The target is a bacterial type II toxin-antitoxin system mRNA interferase toxin of the RelE/StbE family.

Target sequence: MTPYRLKIHKHVKKFLLSLSPEWRNRFYDKLEILRQNPRDSKQLDIKPMQGAGDAIYRLRIGQYRLIYQVVDQELVIFLMTAGSRGDVYK

Starting minibinder sequence: MSKEERKEAIKLGKEVGKKLINIKDRDDLLDAAHKELIRLGQTKYMPDKMAYVVAAVQELQRQQ

Computed backbone of the complex, before any changes:
Amino acid sequence: MTPYRLKIHKHVKKFLLSLSPEWRNRFYDKLEILRQNPRDSKQLDIKPMQGAGDAIYRLRIGQYRLIYQVVDQELVIFLMTAGSRGDVYK
Amino acid sequence: MSKEERKEAIKLGKEVGKKLINIKDRDDLLDAAHKELIRLGQTKYMPDKMAYVVAAVQELQRQQ
């Protein structure tokens, strides 16, 4: 299987740069797994994003989450946005 | 996010999405959604709200 290509929105890039090196490396490890299978619920804490249709998912990594869209026709995963737990504003 | 908060975020996404229906590029759409949510002071659960805006826009565009 050809891995999916990641297209990373600038807000996600900014988020990743704001992380400690340890957390950033954890994200990169999870993103490599995601590229191989964007729906790998066995290795990744992912769920469909309720109320957002059928192609948008949430990946949880510790206290953080990444929201992404899978575009199977293009073999692309679009990393849309990321952040900490949503009940705490920053 | 509570079930009630999710319902409100989805509703907000539809309302904001109507304003952005003419933006076809995914990167531009996310930029616009972010700016509009900031303008509205809607920063709690920002990642989720941005996703709902994009989902709403894509659904409206599909219906065109």
């Amino acid at each position: 299987m050809t891995p999916y290509r990641l297209k990373i929105h600038k807000h996600v890039k900014k988020f990743l740069l704001s992380l400690s090196p340890e957390w950033r490396n954890r994200f990169y490890d999870k993103l490599e797994i995601l590229r191989q299978n964007p729906r790998d619920s066995k290795q990744l804490d992912i769920k469909p994003m309720q109320g957002a249709g059928d192609a948008i998912y949430r990946l949880r990594i510790g206290q953080y989450r990444l929201i992404y869209q899978v575009v199977d026709q293009e073999l692309v995963i679009f990393l849309m946005t990321a952040g900490s737990r949503g009940d705490v504003y920053k | 996010m509570s079930k009630e908060e999710r319902k409100e975020a989805i509703k907000l996404g539809k309302e904001v999405g109507k304003k952005l229906i003419n933006i076809k590029d995914r990167d531009d759409l996310l930029d616009a959604a972010h700016k509009e949510l900031i303008r509205l002071g809607q920063t709690k659960y920002m990642p989720d709200k941005m996703a709902y805006v994009v989902a709403a826009v894509q659904e409206l565009q599909r219906q065109q």

All structures and binding outcomes here are computed predictions, untested by experiment.

## Variant 1: His34→Glu

His34, on the binder's second helix, rests against target His11. Mutating it to glutamate gives a large predicted loss. Glu34 contacts target Tyr89 instead, and other contacts disappear, including a backbone hydrogen bond from binder Asp27 to target His9. Leaving His11 may unsettle the way the whole helix sits.

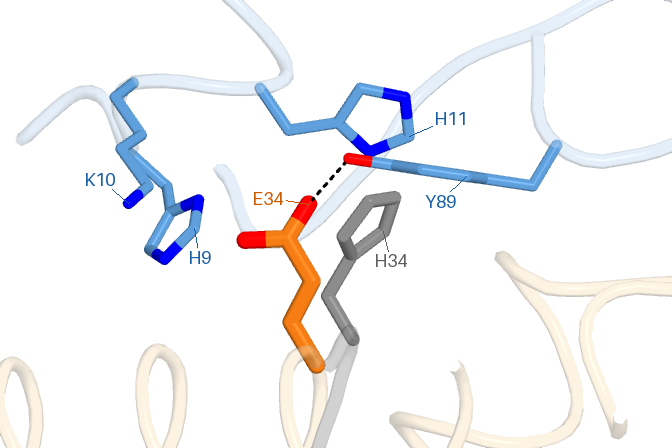
His34→Glu near target His9, Lys10, His11 and Tyr89, with the old side chain in gray, the new one in orange and target residues in blue. Here and below, any dashes link polar atoms that lie close in one sampled model; the text follows the consensus of the predictions, so the two can differ.

## Variant 2: Asp48→Met and Ala55→Gln

On the binder's third helix, Asp48 touches target Met49 and forms a salt bridge with target Arg65, while Ala55 touches target Ala52. With methionine and glutamine in their places, the modelled interaction gets much weaker. The contacts with Met49 and Ala52 persist, but the salt bridge goes, and binder Ala51 shifts from target Ile67 to Met49. Either mutation, or their combination, could be responsible.

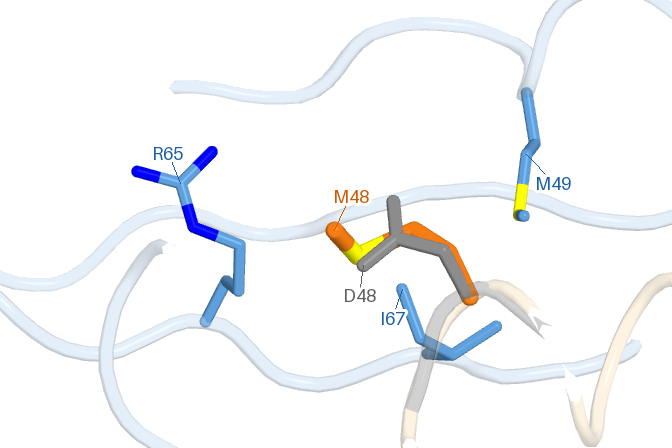
Asp48→Met beside target Met49, Arg65 and Ile67.

## Variant 3: Asp27→Phe and His34→Lys

Binder Asp27, on the second helix, lies against target His9 and Phe78, and binder His34 meets target His11. The variant with phenylalanine and lysine at these positions is a better predicted binder and becomes the parent sequence.

Phe27 keeps the aspartate's contacts, including the backbone hydrogen bond to His9, and also reaches Lys7 and Ile8 on a target strand. Lys34 stays against His11. The aromatic ring plausibly covers more of the target's surface, although this variant cannot separate the two mutations.

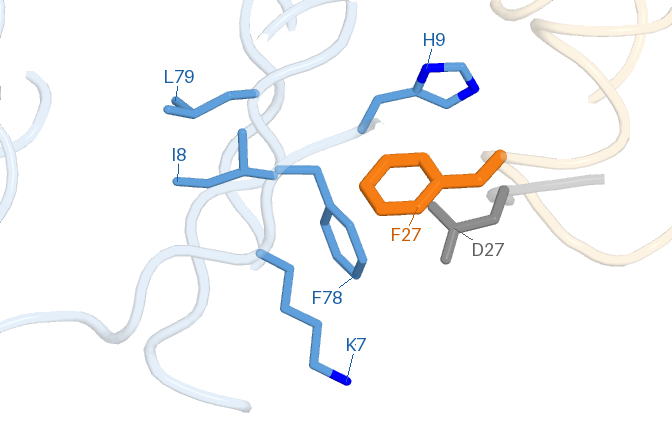
Asp27→Phe with target Lys7, Ile8, His9 and Phe78.

## Variant 4: Val57→Ala

Val57, on the binder's third helix, has no consistent contact with the target. Trimming it to alanine is predicted to be neutral. Ala57 makes no lasting contact either, which probably explains the indifference. The parent sequence keeps valine.

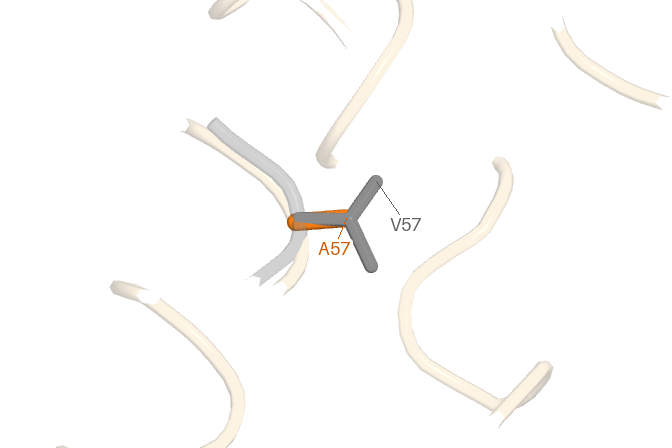
Val57→Ala, with no target residue near enough to be drawn.

## Variant 5: Leu30→Tyr

Leu30, on the binder's second helix, sits against target His9 and Met80. When it becomes tyrosine, predicted affinity falls sharply. The binder can no longer be placed reliably on the target, so there are no new contacts to interpret. One possibility is that the long, rigid tyrosine cannot fit the space that leucine fills.

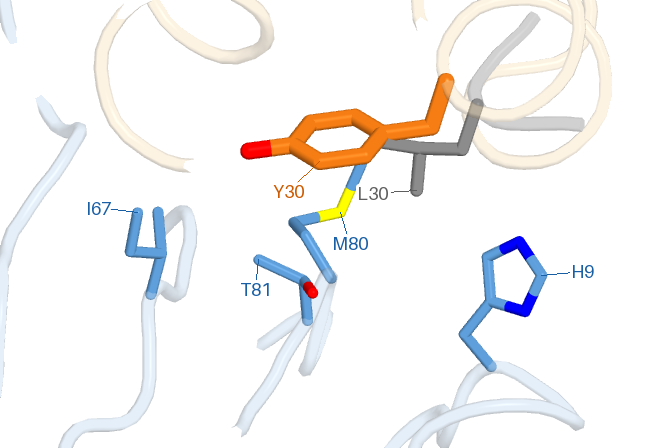
Leu30→Tyr with target His9, Ile67, Met80 and Thr81.

## Variant 6: Tyr52→Ile

Binder Tyr52, on the third helix, lies along a target loop, touching Met49, Gly51 and Ala52 and hydrogen bonding to the backbone of Gln50. Isoleucine here makes a poorer predicted binder. Ile52 only grazes target Met49. It is hydrophobic, but seems to lack the reach and flat face needed to cover the loop, and its side chain cannot form a hydrogen bond.

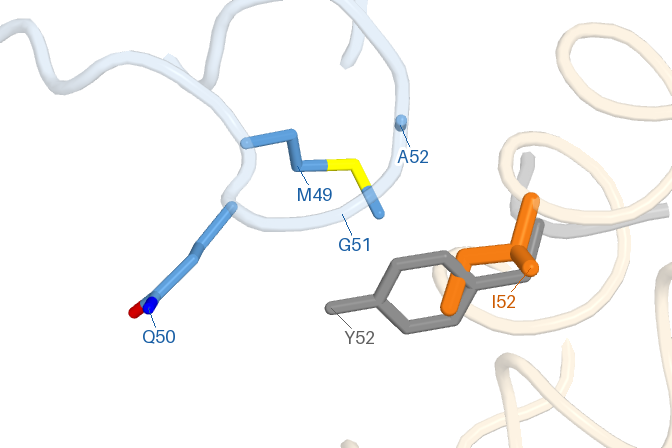
Tyr52→Ile beside target Met49, Gln50, Gly51 and Ala52.

## Variant 7: Tyr52→Met

The same tyrosine, spanning the target loop from Met49 to Ala52, now becomes methionine. The predicted loss is large. Met52 makes only glancing contact with target Gln50, while binder Lys34 leaves target His11 and binder Ala51 leaves target Met49. Since neither a branched nor a flexible nonpolar side chain replaces tyrosine, the loop appears to favor its ring, its hydroxyl or both.

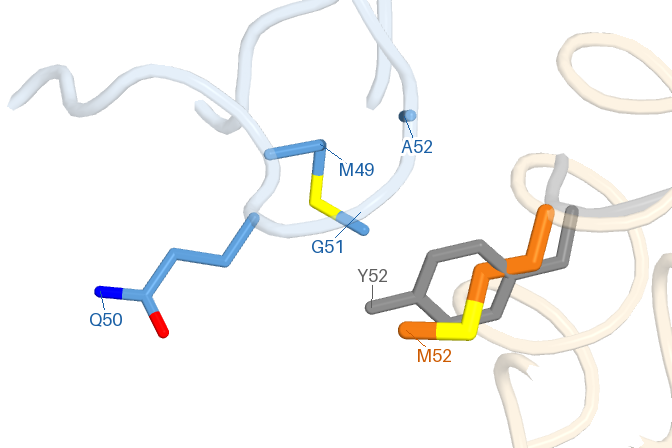
Tyr52→Met beside target Met49, Gln50, Gly51 and Ala52.

## Variant 8: Asp31→Tyr

Asp31, on the binder's second helix, forms a hydrogen bond with target His9 and a salt bridge with target Lys10. Its mutation to tyrosine is predicted to be strongly deleterious. Tyr31 merely brushes His9, and binder Lys34 loses contact with target His11. A compact carboxylate probably suits this polar, basic patch better than a bulky neutral ring does.

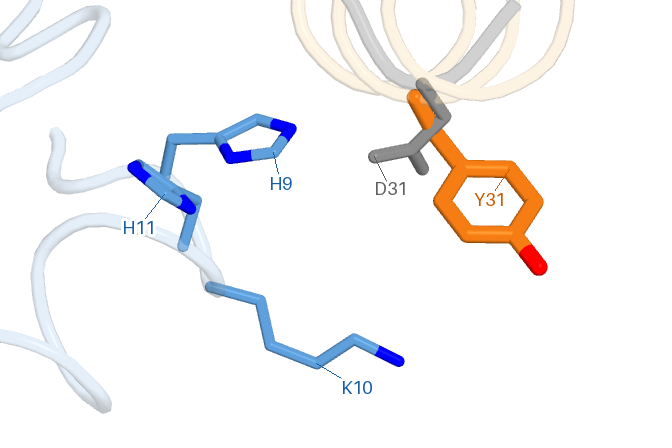
Asp31→Tyr with target His9, Lys10 and His11.

## Variant 9: Pro47→Gln

Pro47, early in the binder's third helix, makes only faint contact with target Ile67, Thr81 and Ala82. With glutamine here, predicted affinity rises, and the mutation joins the parent sequence.

Gln47 settles against target Thr81 and Ala82 and hydrogen bonds to the Ala82 backbone. Its length and amide group likely let it engage a strand that proline hardly reaches. This apparently outweighs the loss of a backbone hydrogen bond between binder Tyr45 and target Asp87.

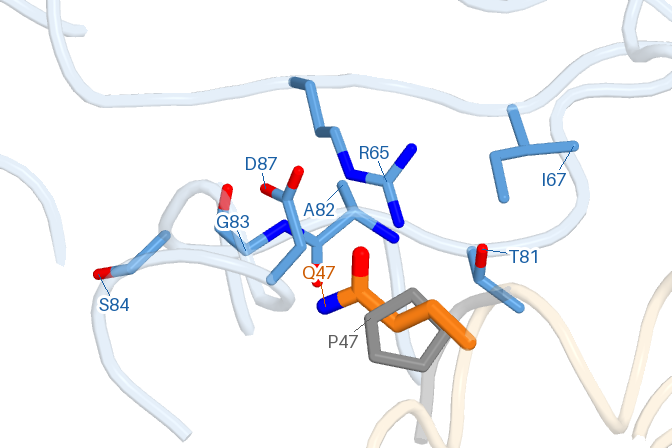
Pro47→Gln among target residues including Ile67, Thr81, Ala82 and Asp87.

## Variant 10: Val54→Ser

Binder Val54, on the third helix, leans on target Met80. The modelled interaction gets weaker when serine replaces it. Ser54 scarcely reaches Met80, and the return of the hydrogen bond between binder Tyr45 and target Asp87 does not compensate. A small polar side chain is probably a poor cover for the nonpolar methionine.

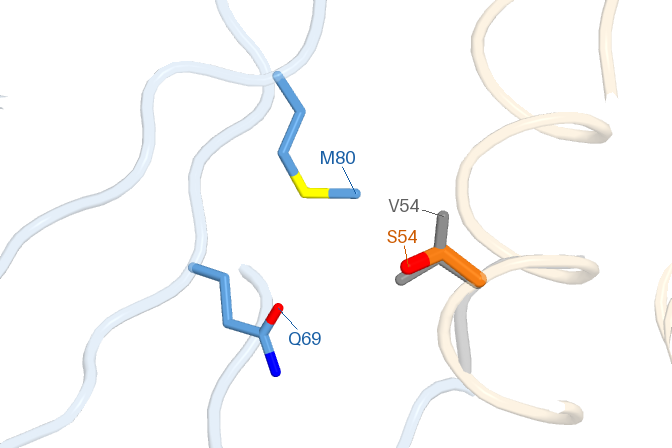
Val54→Ser near target Gln69 and Met80.

## Variant 11: Ala51→Ile

Ala51, on the binder's third helix, touches target Met49 and Ile67. Enlarging it to isoleucine brings a predicted gain, and this variant becomes the parent sequence.

Ile51 retains those contacts and extends to target Ile56 and Met80, suggesting that it fills a hydrophobic hollow that alanine leaves partly empty. Changes nearby may also contribute: binder Lys44 meets target Tyr89, binder Tyr45 forms a backbone hydrogen bond with target Val88, and binder Arg26 reaches target Met80.

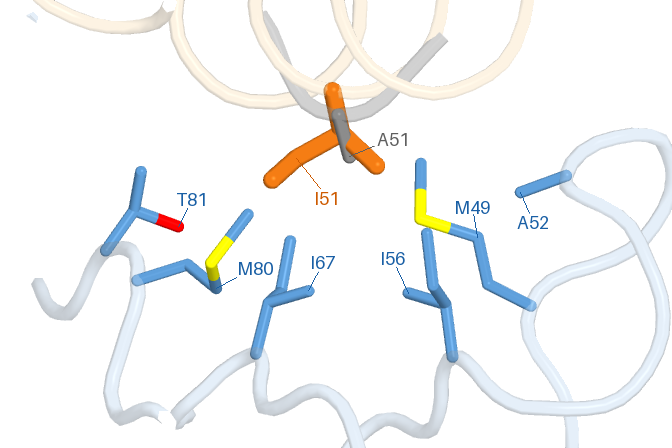
Ala51→Ile among target Met49, Ile56, Ile67 and Met80.

## Variant 12: Asp48→Ile

Binder Asp48 still touches target Met49 and pairs with target Arg65. Changing it to isoleucine leaves predicted affinity about level, so the parent sequence stands. Ile48 gives up the salt bridge, keeps Met49 and adds target Tyr89, while binder Gln47 gains a hydrogen bond to target Thr81. Either the salt bridge contributes little or the new contacts offset its loss.

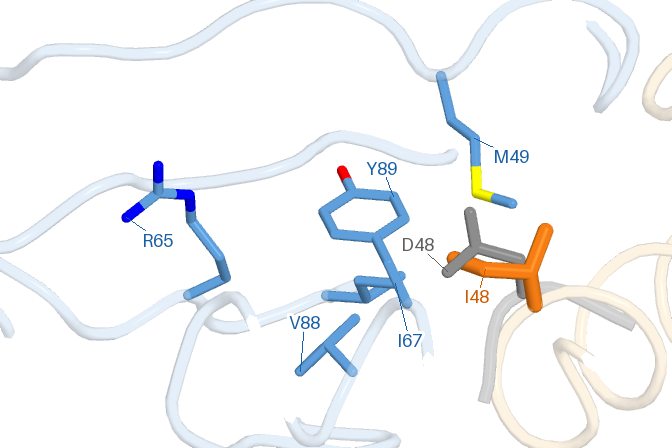
Asp48→Ile with target Met49, Arg65 and Tyr89.

## Variant 13: Val54→Glu

Binder Val54, which rests on target Met80, is changed to glutamate. The result is a much poorer predicted binder. Glu54 still touches Met80, but the likely cost is a charge held against a nonpolar surface and partly shielded from water. The binder's loop also loses its contact with target Tyr89 and its hydrogen bond to target Val88, though these changes need not be the cause.

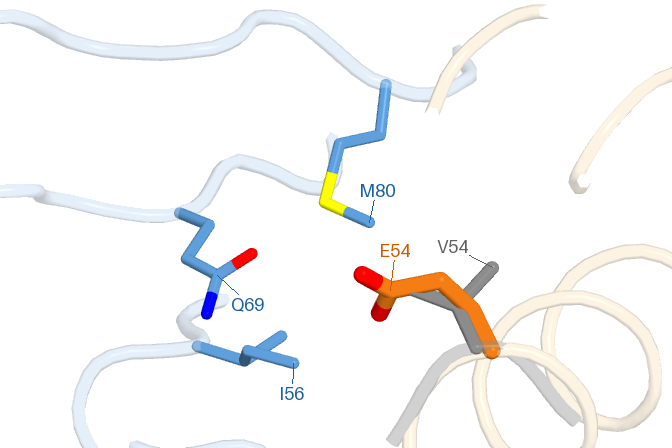
Val54→Glu near target Ile56, Gln69 and Met80.

## Variant 14: Val54→Phe

Phenylalanine now replaces the same valine beside target Met80. The mutation is predicted to be neutral and is not carried forward. Phe54 touches target Ile56 and Gln69 as well as Met80, while the binder's loop loses the same contacts as with glutamate. The comparison suggests that there is room for a larger side chain here, and that glutamate's penalty comes mainly from its charge.

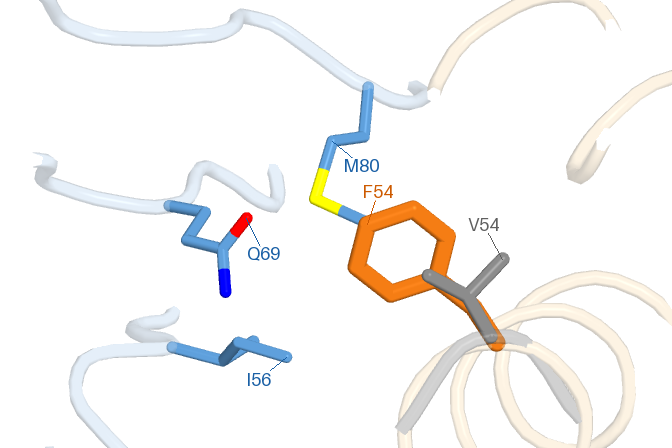
Val54→Phe near target Ile56, Gln69 and Met80.

## Variant 15: Phe27→Asp

Binder Phe27 covers target Lys7, Ile8, His9 and Phe78. Restoring the original aspartate, with Lys34 left in place, gives a predicted loss. Asp27 touches His9 and Phe78 and makes a backbone hydrogen bond to His9, but does not reach Lys7 or Ile8. This reversal isolates position 27 and supports a contribution from the ring's broader coverage. Whether Lys34 helps on its own remains unknown.

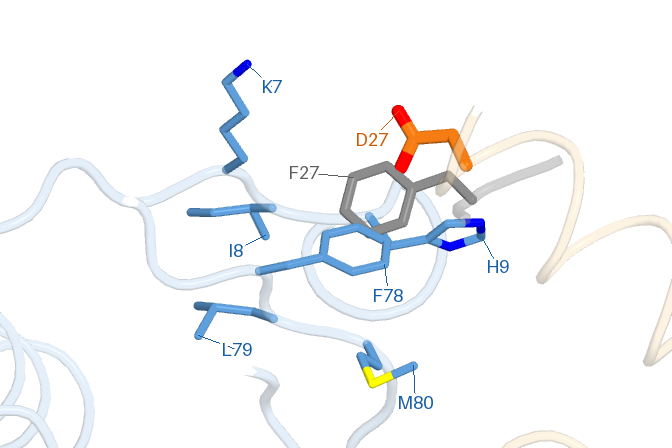
Phe27→Asp with target Lys7, Ile8, His9 and Phe78.

## Variant 16: Asp48→Gln

Binder Asp48, the partner of target Met49 and Arg65, becomes glutamine. The modelled interaction is essentially unchanged, and the parent sequence keeps aspartate. Gln48 stays against Met49 without a salt bridge, while binder Gln47 picks up a hydrogen bond to Arg65, perhaps compensating. With isoleucine also tolerated here, the missing salt bridge alone is unlikely to explain the large predicted loss in variant 2.

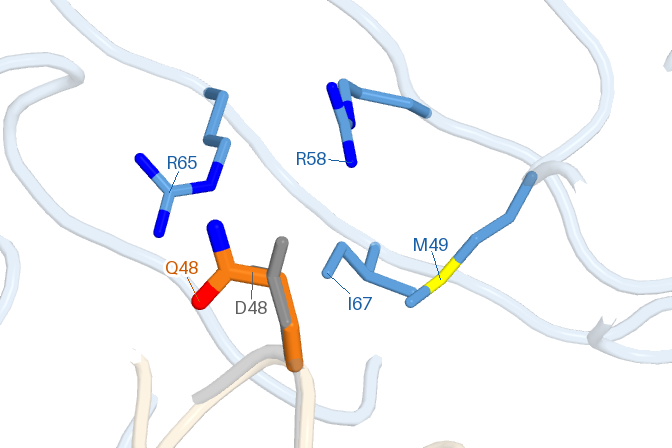
Asp48→Gln with target Met49, Arg58, Arg65 and Ile67.

## What the target asks of a binder

The best design is variant 11, which carries Asp27→Phe, His34→Lys, Pro47→Gln and Ala51→Ile. It is a far better predicted binder than the starting sequence, and its interface is modelled with confidence.

Final sequence: MSKEERKEAIKLGKEVGKKLINIKDRFDLLDAAKKELIRLGQTKYMQDKMIYVVAAVQELQRQQ

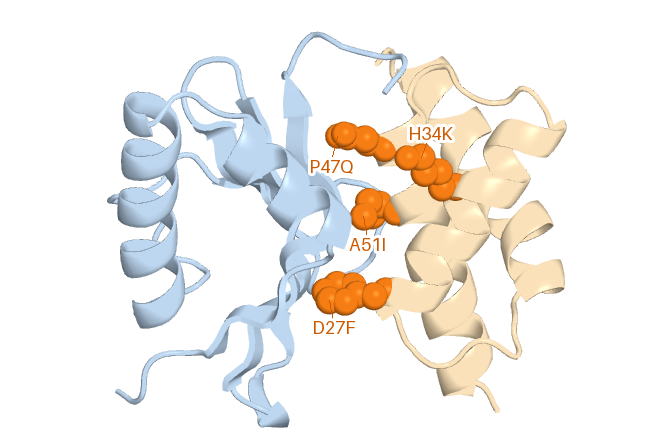
The whole final complex, with the target in pale blue, the binder in pale orange and the side chains that differ from the start as orange spheres.

The binder's second and third helices carry most of the interface. On the second, the predictions favor an aromatic ring at position 27 over target Lys7, Ile8, His9 and Phe78, leucine at 30 against target His9 and Met80, and aspartate at 31 to hydrogen bond with His9. Histidine or lysine at 34 maintains contact with target His11. Tyrosine at 30 or 31 and glutamate at 34 are strongly disfavored.

On the third helix, the predictions favor glutamine at 47 to reach the backbone of target Ala82, isoleucine at 51 to fill the hydrophobic patch of target Met49, Ile56, Ile67 and Met80, and tyrosine at 52 to cover and hydrogen bond to the loop around target Gln50. Position 54 does best with a nonpolar side chain, either valine or phenylalanine. Position 48 tolerates isoleucine or glutamine, and 57 tolerates alanine. The changes to avoid on this helix, by these predictions, are replacing Tyr52 with a nonaromatic residue, placing a small polar or acidic residue at 54, and combining methionine at 48 with glutamine at 55.